The target is a type II toxin-antitoxin system RelE/ParE family toxin from Pseudorhizobium.

Target sequence: MAPRPILFSRLARHDLMNIWEWVATTSGDARASLVLSAIERGIFRLKDYPYLGPAKPEIAADARMLVVQRWLVLYTASDADIRIVRVVDGALDQDIIEWTTDFP

Starting nanobody, numbered sequentially along the chain: EVQLQASGGGLVQAGGSLRLSCAASGSDADFLYMAWYRQSPGKERELVAKSTRRSTTYADSVKGRFTISNDAAKNTVDLQMNSLKPEDTAVYYCNANAIPFTAETFSTQNVWGQGTQVTVSS

Here is the predicted structure of the unmutated complex.
């Protein structure tokens, strides 16, 4: 069975770009790229283990959350695909996280 | 995979102007930054101008003379070079750091275009 594609919402793409920029400003480009690589490794485990992140219906009906170091990966999984909705700092109040269905 | 194509170099008299263009093509990607570097013979490649999503940075030697700008309609990053000096003679390279957002990776890619020669005569 071919692995499910991983898709990124427009907000998740902005989240990842913002993470890179924040780390780059504080610790340099090389460190920022390492942080993204770590997030990538965590997210790509979902290809083999799509339900690894527990369900979070309080965020959205089909939401799941995977913790990668300090980052929270909010996603959905189905037979068709894995949809990365947000990637946010674990220190954020989860009640303020905007959920989106806007995928390119 | 992201590819960069630099163009616009040439021969110009001191005091003249040139506009370099860097076109991005290939995979769908979001750019963290785009930049222009230059290299004179026997010297290391040096940053000329860098455009991030939030800011622009210039080498001290080109401030006030060079302007980096984005053209979203053409998907290019341009370098307008005014008041050119013989010291500006170099091969100019465009560079980008991008996130490809593919099924196989979203690790950053740092890519370089081929150089374009700028020669400023006295």
């Amino acid at each position: 069975m071919a692995p499910r594609p991983i898709l990124f919402s427009r907000l998740a793409r902005h989240d990842l770009m913002n993470i890179w920029e924040w780390v780059a400003t504080t610790s340099g480009d090389a460190r920022a790229s390492l942080v993204l690589s770590a997030i990538e490794r965590g997210i790509f485990r979902l290809k083999d283990y799509p339900y690894l992140g527990p369900a979070k219906p309080e965020i959205a009906a089909d939401a799941r959350m995977l913790v990668v170091q300090r980052w929270l990966v909010l996603y959905t999984a189905s037979d068709a695909d894995i949809r990365i909705v947000r990637v946010v700092d674990g220190a954020l109040d989860q009640d303020i996280i905007e959920w989106t269905t806007d995928f390119p | 995979e992201v590819q960069l194509q630099a163009s616009g170099g040439g021969l110009v008299q001191a005091g003249g102007s040139l506009r370099l263009s860097c076109a991005a093509s290939g995979s769908d990607a979001d750019f963290l930054y785009m930049a222009w570097y230059r290299q004179s013979p026997g010297k290391e490649r040096e940053l000329v101008a860098k455009s991030t999503r939030r800011s622009t940075t210039y080498a001290d030697s080109v401030k006030g003379r060079f302007t980096i700008s984005n053209d979203a309609a053409k998907n290019t990053v341009d370098l307008q070079m005014n008041s050119l000096k013989p010291e500006d003679t170099a091969v100019y390279y465009c560079n980008a750091n991008a996130i490809p957002f593919t099924a196989e990776t979203f690790s950053t890619q740092n890519v370089w275009g081929q150089g374009t020669q700028v020669t400023v005569s006295s």

All structures and effects described here are computed predictions, and none has been confirmed by experiment.

## Variant 1

For this binder, glutamate in place of Asp30 and methionine in place of Asn97 are predicted to help binding. In CDR3, Met97 packs against the target's Trp20, which asparagine only grazed. In CDR1, Glu30 stays against target Met17 but gives up the salt bridge to Arg13. The added nonpolar contact plausibly outweighs that loss, and both substitutions enter the parent sequence.

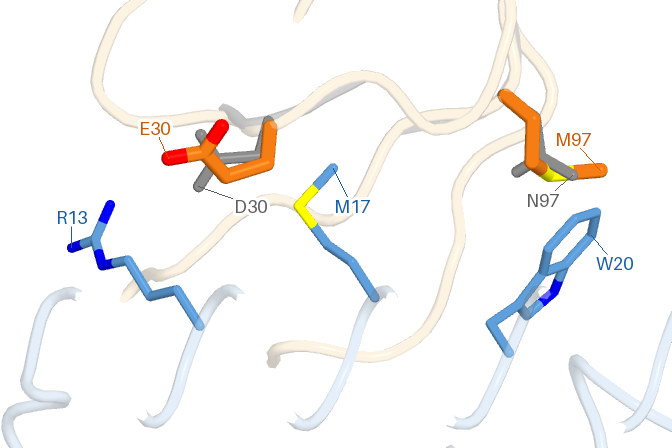
Glu30 and Met97 near target Arg13, Met17 and Trp20, with old side chains gray, new ones orange and target residues blue. Dashes in these pictures mark polar contacts in a single prediction; the text goes by what most predictions agree on, which may be fewer bonds.

## Variant 2

The variant with tryptophan in place of Asp28, isoleucine in place of Glu104 and lysine in place of Phe106 is expected to bind far worse. Phe106, in CDR3, lies against the target's Phe8, Leu16, Ile39, Glu40, Ile43 and Phe44, a largely hydrophobic pocket ill suited to a charge. Lysine loses nearly all this contact, Trp28 cannot keep the salt bridge to target Arg13, and the binder shifts.

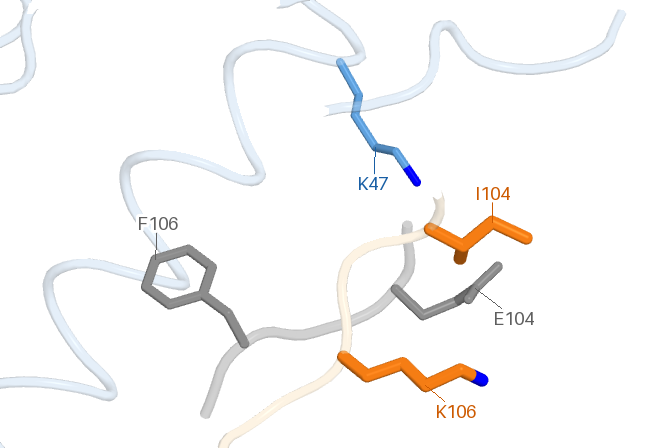
Lys106 and Ile104 with target Lys47, the old binder overlaid on the new pose.

## Variant 3

With glutamine in place of Lys50, valine in place of Ile99 and tyrosine in place of Phe106, modelled binding drops sharply. Val99 loses isoleucine's contacts with target Met17 and Leu36. Tyr106 still reaches target Phe8 and Leu16 but no longer Ile39, Ile43 or Phe44, perhaps because its hydroxyl keeps the ring from seating fully. Position 50 had little contact to lose.

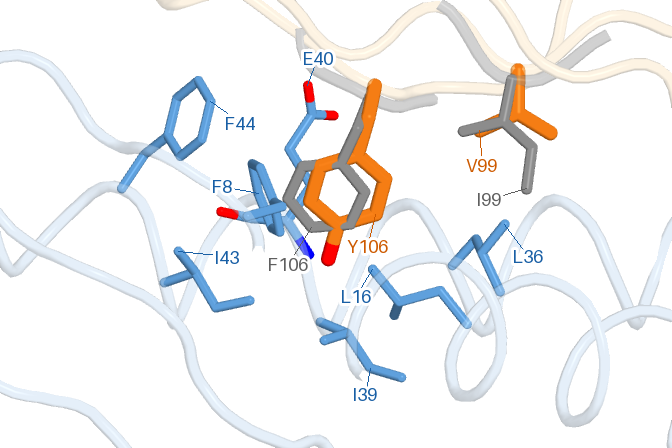
Tyr106 and Val99 with target Phe8, Leu16, Leu36, Ile39, Glu40, Ile43 and Phe44.

## Variant 4

The predicted effect of aspartate in place of Glu30, glutamine in place of Glu104 and leucine in place of Ser107 is to reduce binding. The serine hydroxyl hydrogen-bonds to the target's Ser37 and Glu40, whereas leucine's side chain can only rest against them. This seems the likeliest cost, since Asp30 regains its salt bridge to target Arg13 and position 104 remains peripheral.

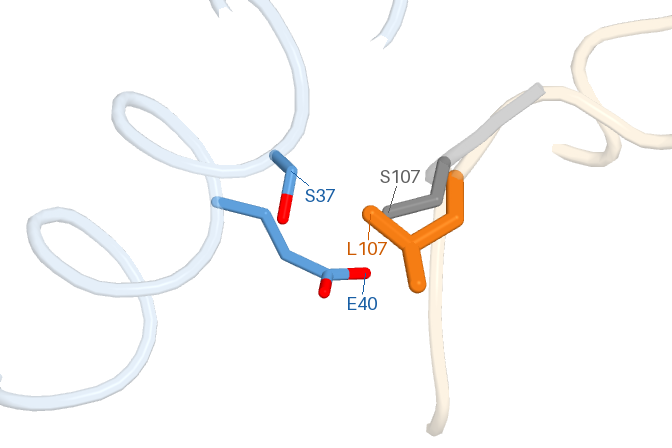
Leu107 beside target Ser37 and Glu40.

## Variant 5

Leucine in place of Phe101, with asparagine in place of Phe106, gives a complex predicted to be much looser than the parent's. Phe101, also in CDR3, covers target Phe8, Arg13 and Leu16, of which leucine retains only Arg13. Small, polar Asn106 makes almost no contact. The binder moves, suggesting that the two rings help fix its position.

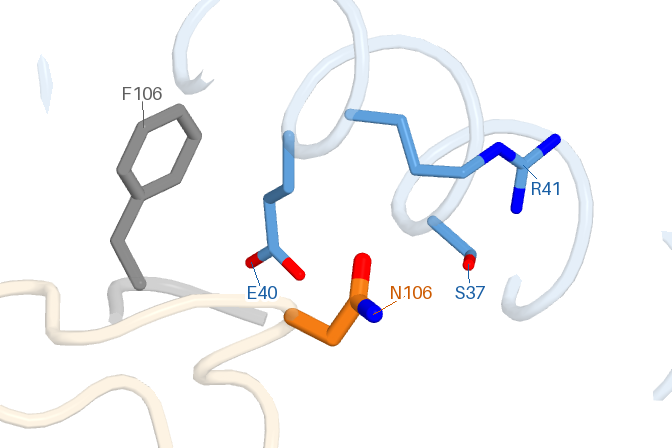
Asn106 with target Ser37, Glu40 and Arg41, the old binder overlaid on the new pose.

## Variant 6

Aspartate in place of Ile99 and leucine in place of Phe101 are predicted to hinder binding severely. No reliable arrangement of the complex emerges, so the new contacts are unknown. A carboxylate would be a poor match for target Met17 and Leu36, which Ile99 covers in the parent.

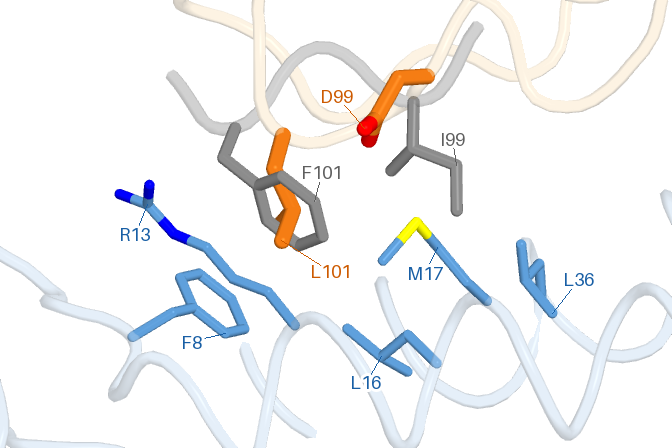
Leu101 and Asp99 with target Phe8, Arg13, Leu16, Met17 and Leu36.

## Variant 7

The variant with valine in place of Leu32 and leucine in place of Phe106 is expected to bind worse. Val32, in CDR1, preserves contact with target Met17 and Trp20. Leu106 keeps target Phe8, Leu16 and Glu40 but loses Ile39, Ile43 and Phe44. Hydrophobic character alone appears insufficient without the reach of the ring.

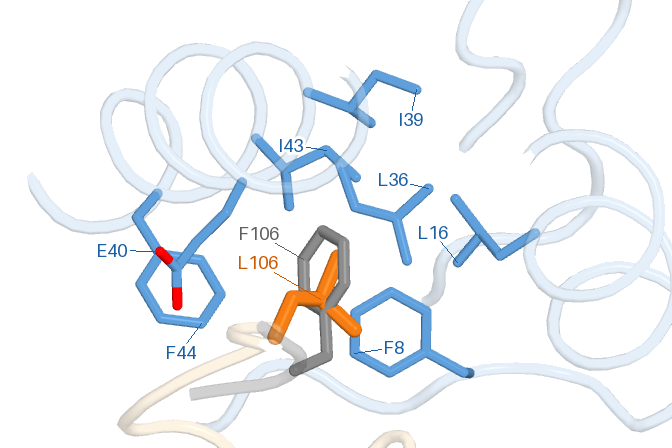
Leu106 with target Phe8, Leu16, Leu36, Ile39, Glu40, Ile43 and Phe44.

## Variant 8

With leucine in place of Phe101, methionine in place of Phe106 and leucine in place of Thr108, computed binding falls steeply. Leu101 loses target Leu16, Met106 misses Ile39 and Ile43, and Leu108 lacks threonine's hydrogen bond to Ser33. The binder's Met97 and Ile99 also lose their packing. New salt bridges to target Arg13 and Lys47 apparently cannot compensate.

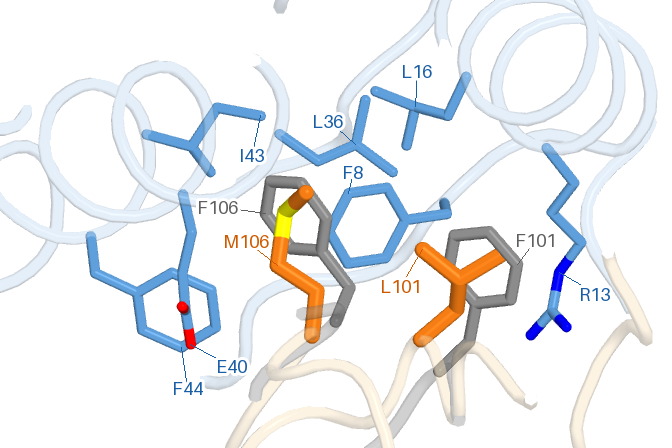
Met106 and Leu101 with target Phe8, Arg13, Leu16, Leu36, Glu40, Ile43 and Phe44.

## Variant 9

Phenylalanine in place of Glu30, lysine in place of Tyr33 and arginine in place of Thr105 greatly reduce predicted binding. Phe30 spreads over target Arg13, His14 and Met17, while Lys33 trades packing on Trp20 for a salt bridge to Asp29. Hydrogen bonds from binder positions 105 and 107 to target Glu40 and Ser37, respectively, disappear. These mixed changes do not readily explain so large a loss.

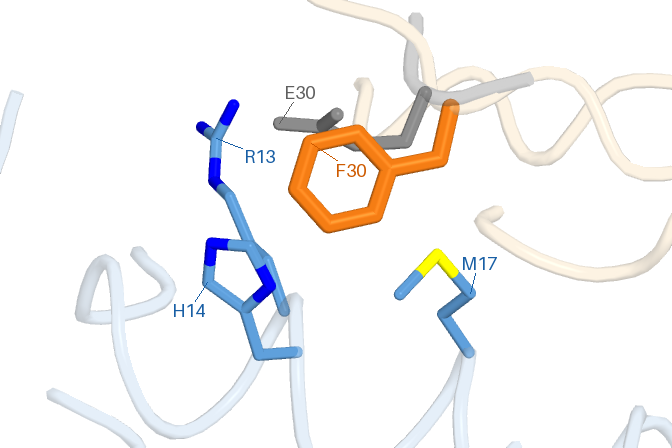
Phe30 beside target Arg13, His14 and Met17.

## Variant 10

Proline in place of both Glu30 and Glu104 gives a probably much looser complex than the parent's. Direct contacts change little, but binder Ala103 loses its backbone hydrogen bond to target Lys47, and binder Met97 leaves Trp20. Proline restricts the backbone, so the cost may lie in loop shape.

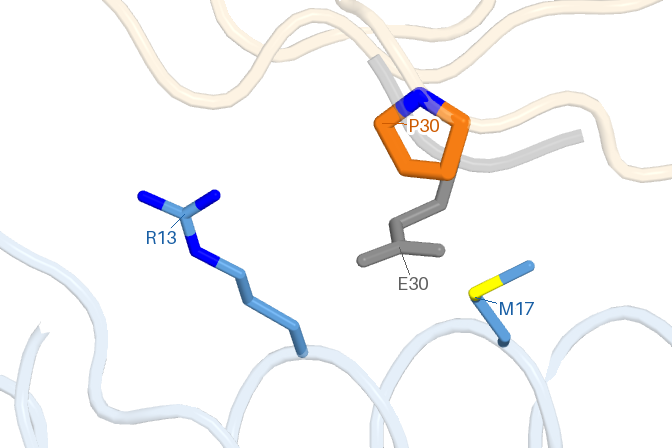
Pro30 near target Arg13 and Met17.

## Variant 11

Alanine in place of Phe106 and threonine in place of Ser107 are predicted to hinder binding. Ala106 touches only target Phe8 and Glu40, and Thr107 retains just the backbone hydrogen bond to Glu40. The loss is smaller than in the variants with lysine or asparagine at 106. An underfilled pocket may cost less than a polar occupant, though the accompanying substitutions differ.

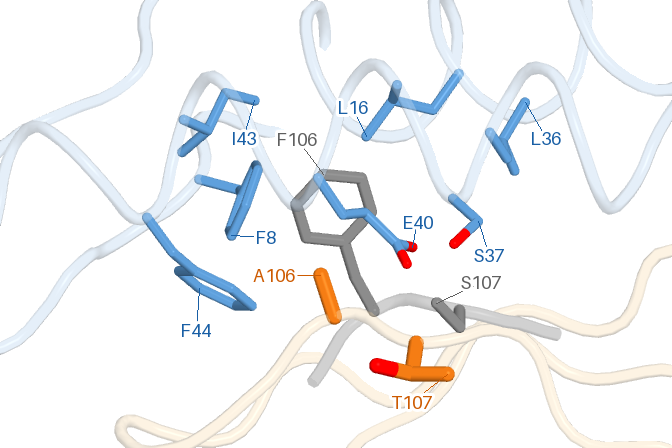
Ala106 and Thr107 with target Phe8, Leu16, Leu36, Ser37, Glu40, Ile43 and Phe44.

## Variant 12

The variant with valine in place of Ile99 and lysine in place of Phe101 is expected to bind far worse. Both residues abandon their hydrophobic partners and merely brush target Arg13, whose charge is unwelcoming to lysine. Binder Phe106, though unchanged, loses target Ile39 and Glu40, which suggests that these CDR3 side chains position one another.

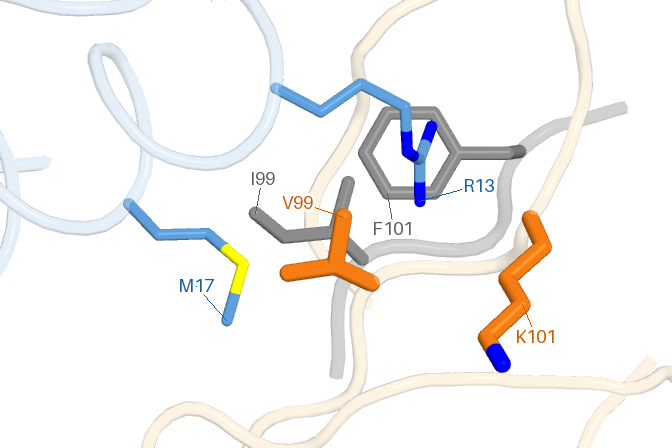
Lys101 and Val99 with target Arg13 and Met17, the old binder overlaid on the new pose.

## Variant 13

With aspartate in place of Glu30, leucine in place of Met97 and tyrosine in place of Phe101, modelled binding rises. Leu97 keeps target Trp20, and Asp30 keeps Met17. Tyr101 holds a ring against target Phe8 and Arg13, while binder Ile99 takes over the contact with Leu16. Such modest changes do not reveal the source of the gain. All three substitutions pass into the parent sequence.

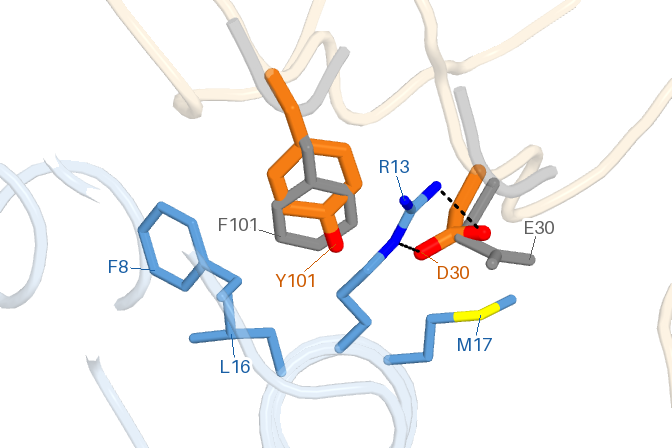
Tyr101 and Asp30 with target Phe8, Arg13, Leu16 and Met17.

## Variant 14

Methionine in place of Arg53 and arginine in place of Ser107 reduce predicted binding. In CDR2, Arg53 hydrogen-bonds to target Asn18 and pairs with Glu21. Methionine's side chain does neither, and neighbouring binder Arg54 also loses its salt bridge to Glu21. Arg107 pairs with target Glu40 but gives up Ser37, apparently too little recompense.

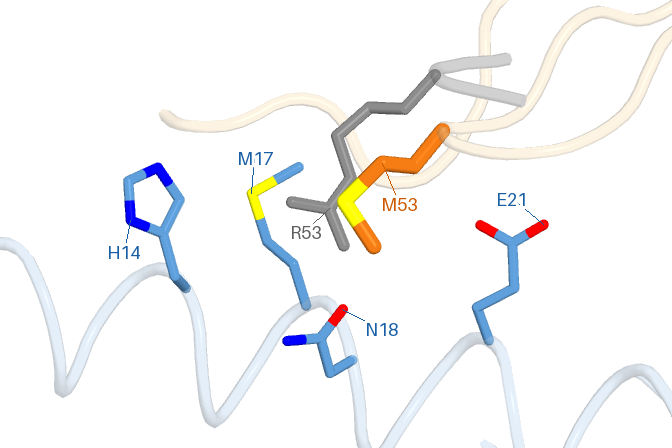
Met53 with target His14, Met17, Asn18 and Glu21.

## Variant 15

Methionine in place of Arg53, threonine in place of Ser107 and lysine in place of Thr108 give a complex expected to be much looser than the parent's. Both salt bridges to target Glu21 vanish again, as does binder Ile99's packing on Leu16 and Met17. Lys108 adds contacts with target Leu36 and Ser37, so the contacts leave unclear why the loss exceeds the previous one.

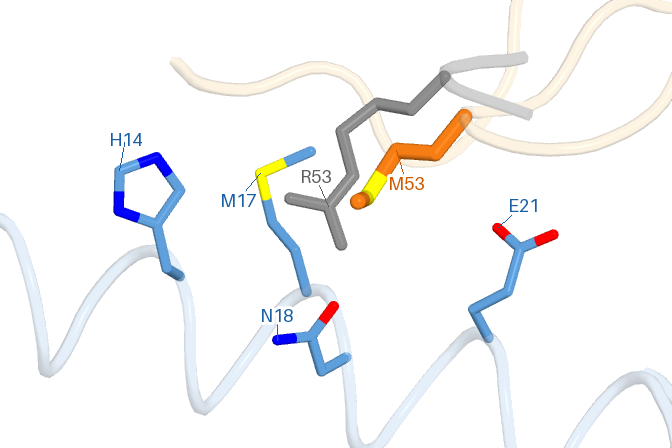
Met53 in this variant, with target His14, Met17, Asn18 and Glu21.

## Variant 16

Isoleucine in place of Leu32, tryptophan in place of Arg53 and isoleucine in place of Tyr101 are predicted to hinder binding greatly. Ile32 keeps its partners, but Ile101 loses target Phe8, and Trp53 only leans on Asn18. The salt bridges to target Glu21 and Arg13 are gone. Bulk seems no substitute for charge at 53.

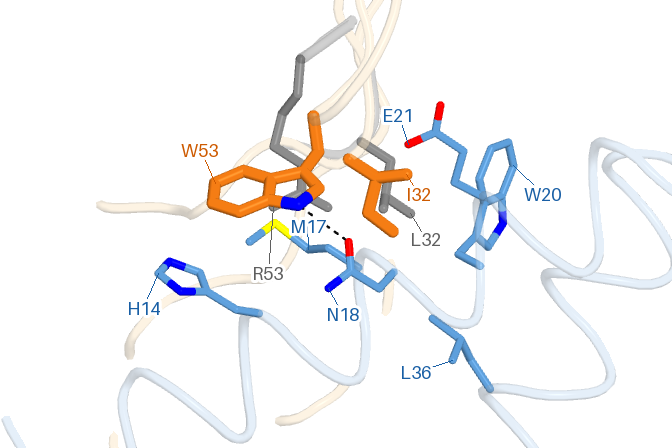
Trp53 and Ile32 with target His14, Met17, Asn18, Trp20, Glu21 and Leu36.

## Variant 17

The variant with histidine in place of Tyr33 and tyrosine in place of Ala103 shows neither gain nor loss in predicted binding. His33 has only slight contact with target Trp20. Tyr103 adds packing on target Pro3 and Lys47 while keeping the backbone hydrogen bond. The effects may cancel, or both may be small, and the parent sequence stands.

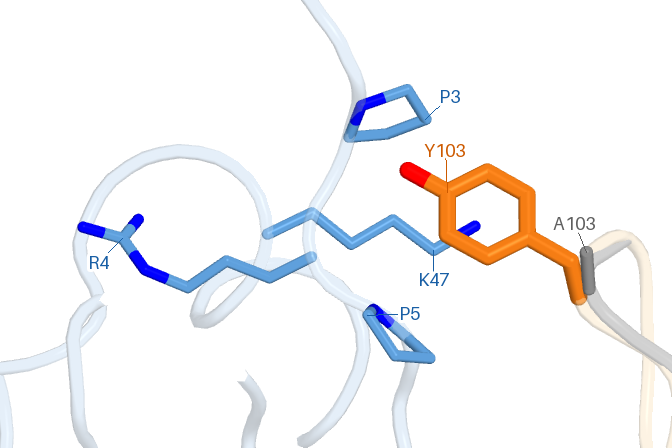
Tyr103 with target Pro3, Arg4, Pro5 and Lys47.

## Variant 18

With phenylalanine in place of Leu97, asparagine in place of Tyr101 and alanine in place of Phe106, computed binding drops sharply. The binder shifts, Phe97 leaves target Trp20 for Ser33 and Leu36, and Ala106 touches only Phe44. Asn101 forms a backbone hydrogen bond with target Phe8, which seems a poor exchange for two aromatic anchors.

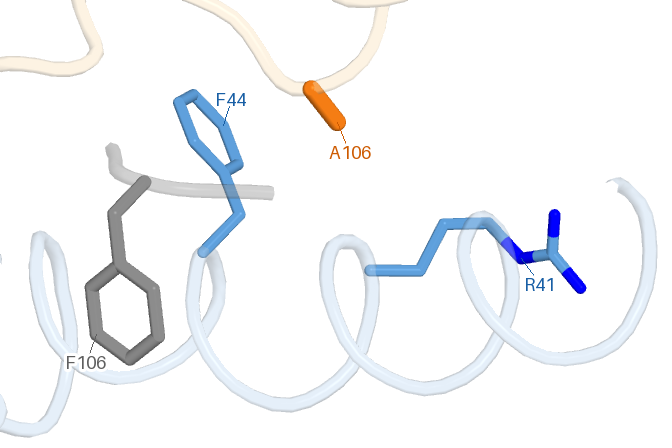
Ala106 with target Arg41 and Phe44, the old binder overlaid on the new pose.

## What the target asks of a binder

The best design is variant 13: EVQLQASGGGLVQAGGSLRLSCAASGSDADFLYMAWYRQSPGKERELVAKSTRRSTTYADSVKGRFTISNDAAKNTVDLQMNSLKPEDTAVYYCNALAIPYTAETFSTQNVWGQGTQVTVSS

It differs from the start only by leucine in place of Asn97 and tyrosine in place of Phe101. Its interface is confidently modelled, and its predicted binding is far better.

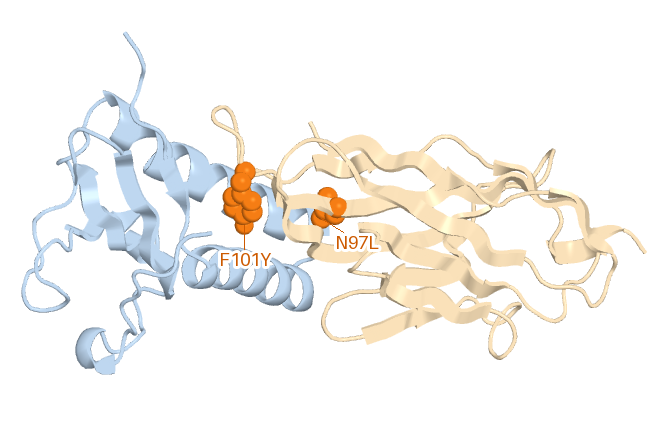
The final complex, target pale blue and binder pale orange, with side chains that differ from the start as orange spheres.

Because substitutions came in groups, individual preferences remain inferences. The predictions favor a hydrophobic CDR3 core: phenylalanine at 106 for the pocket lined by target Phe8, Leu16, Ile39, Ile43 and Phe44, an aromatic ring at 101 against Phe8 and Arg13, isoleucine at 99 against Met17 and Leu36, and leucine or methionine at 97 against Trp20.

Around this core they favor matched polar groups: binder Asp28 opposite target Arg13, arginines at 53 and 54 opposite Glu21, and small hydroxyl side chains at 105, 107 and 108 facing Glu40, Ser37 and Ser33. Binder positions 33 and 103 appear more tolerant. The predictions disfavor shrinking or charging the residues at 99, 101 and 106, removing the charge at 53, and introducing prolines together at 30 and 104.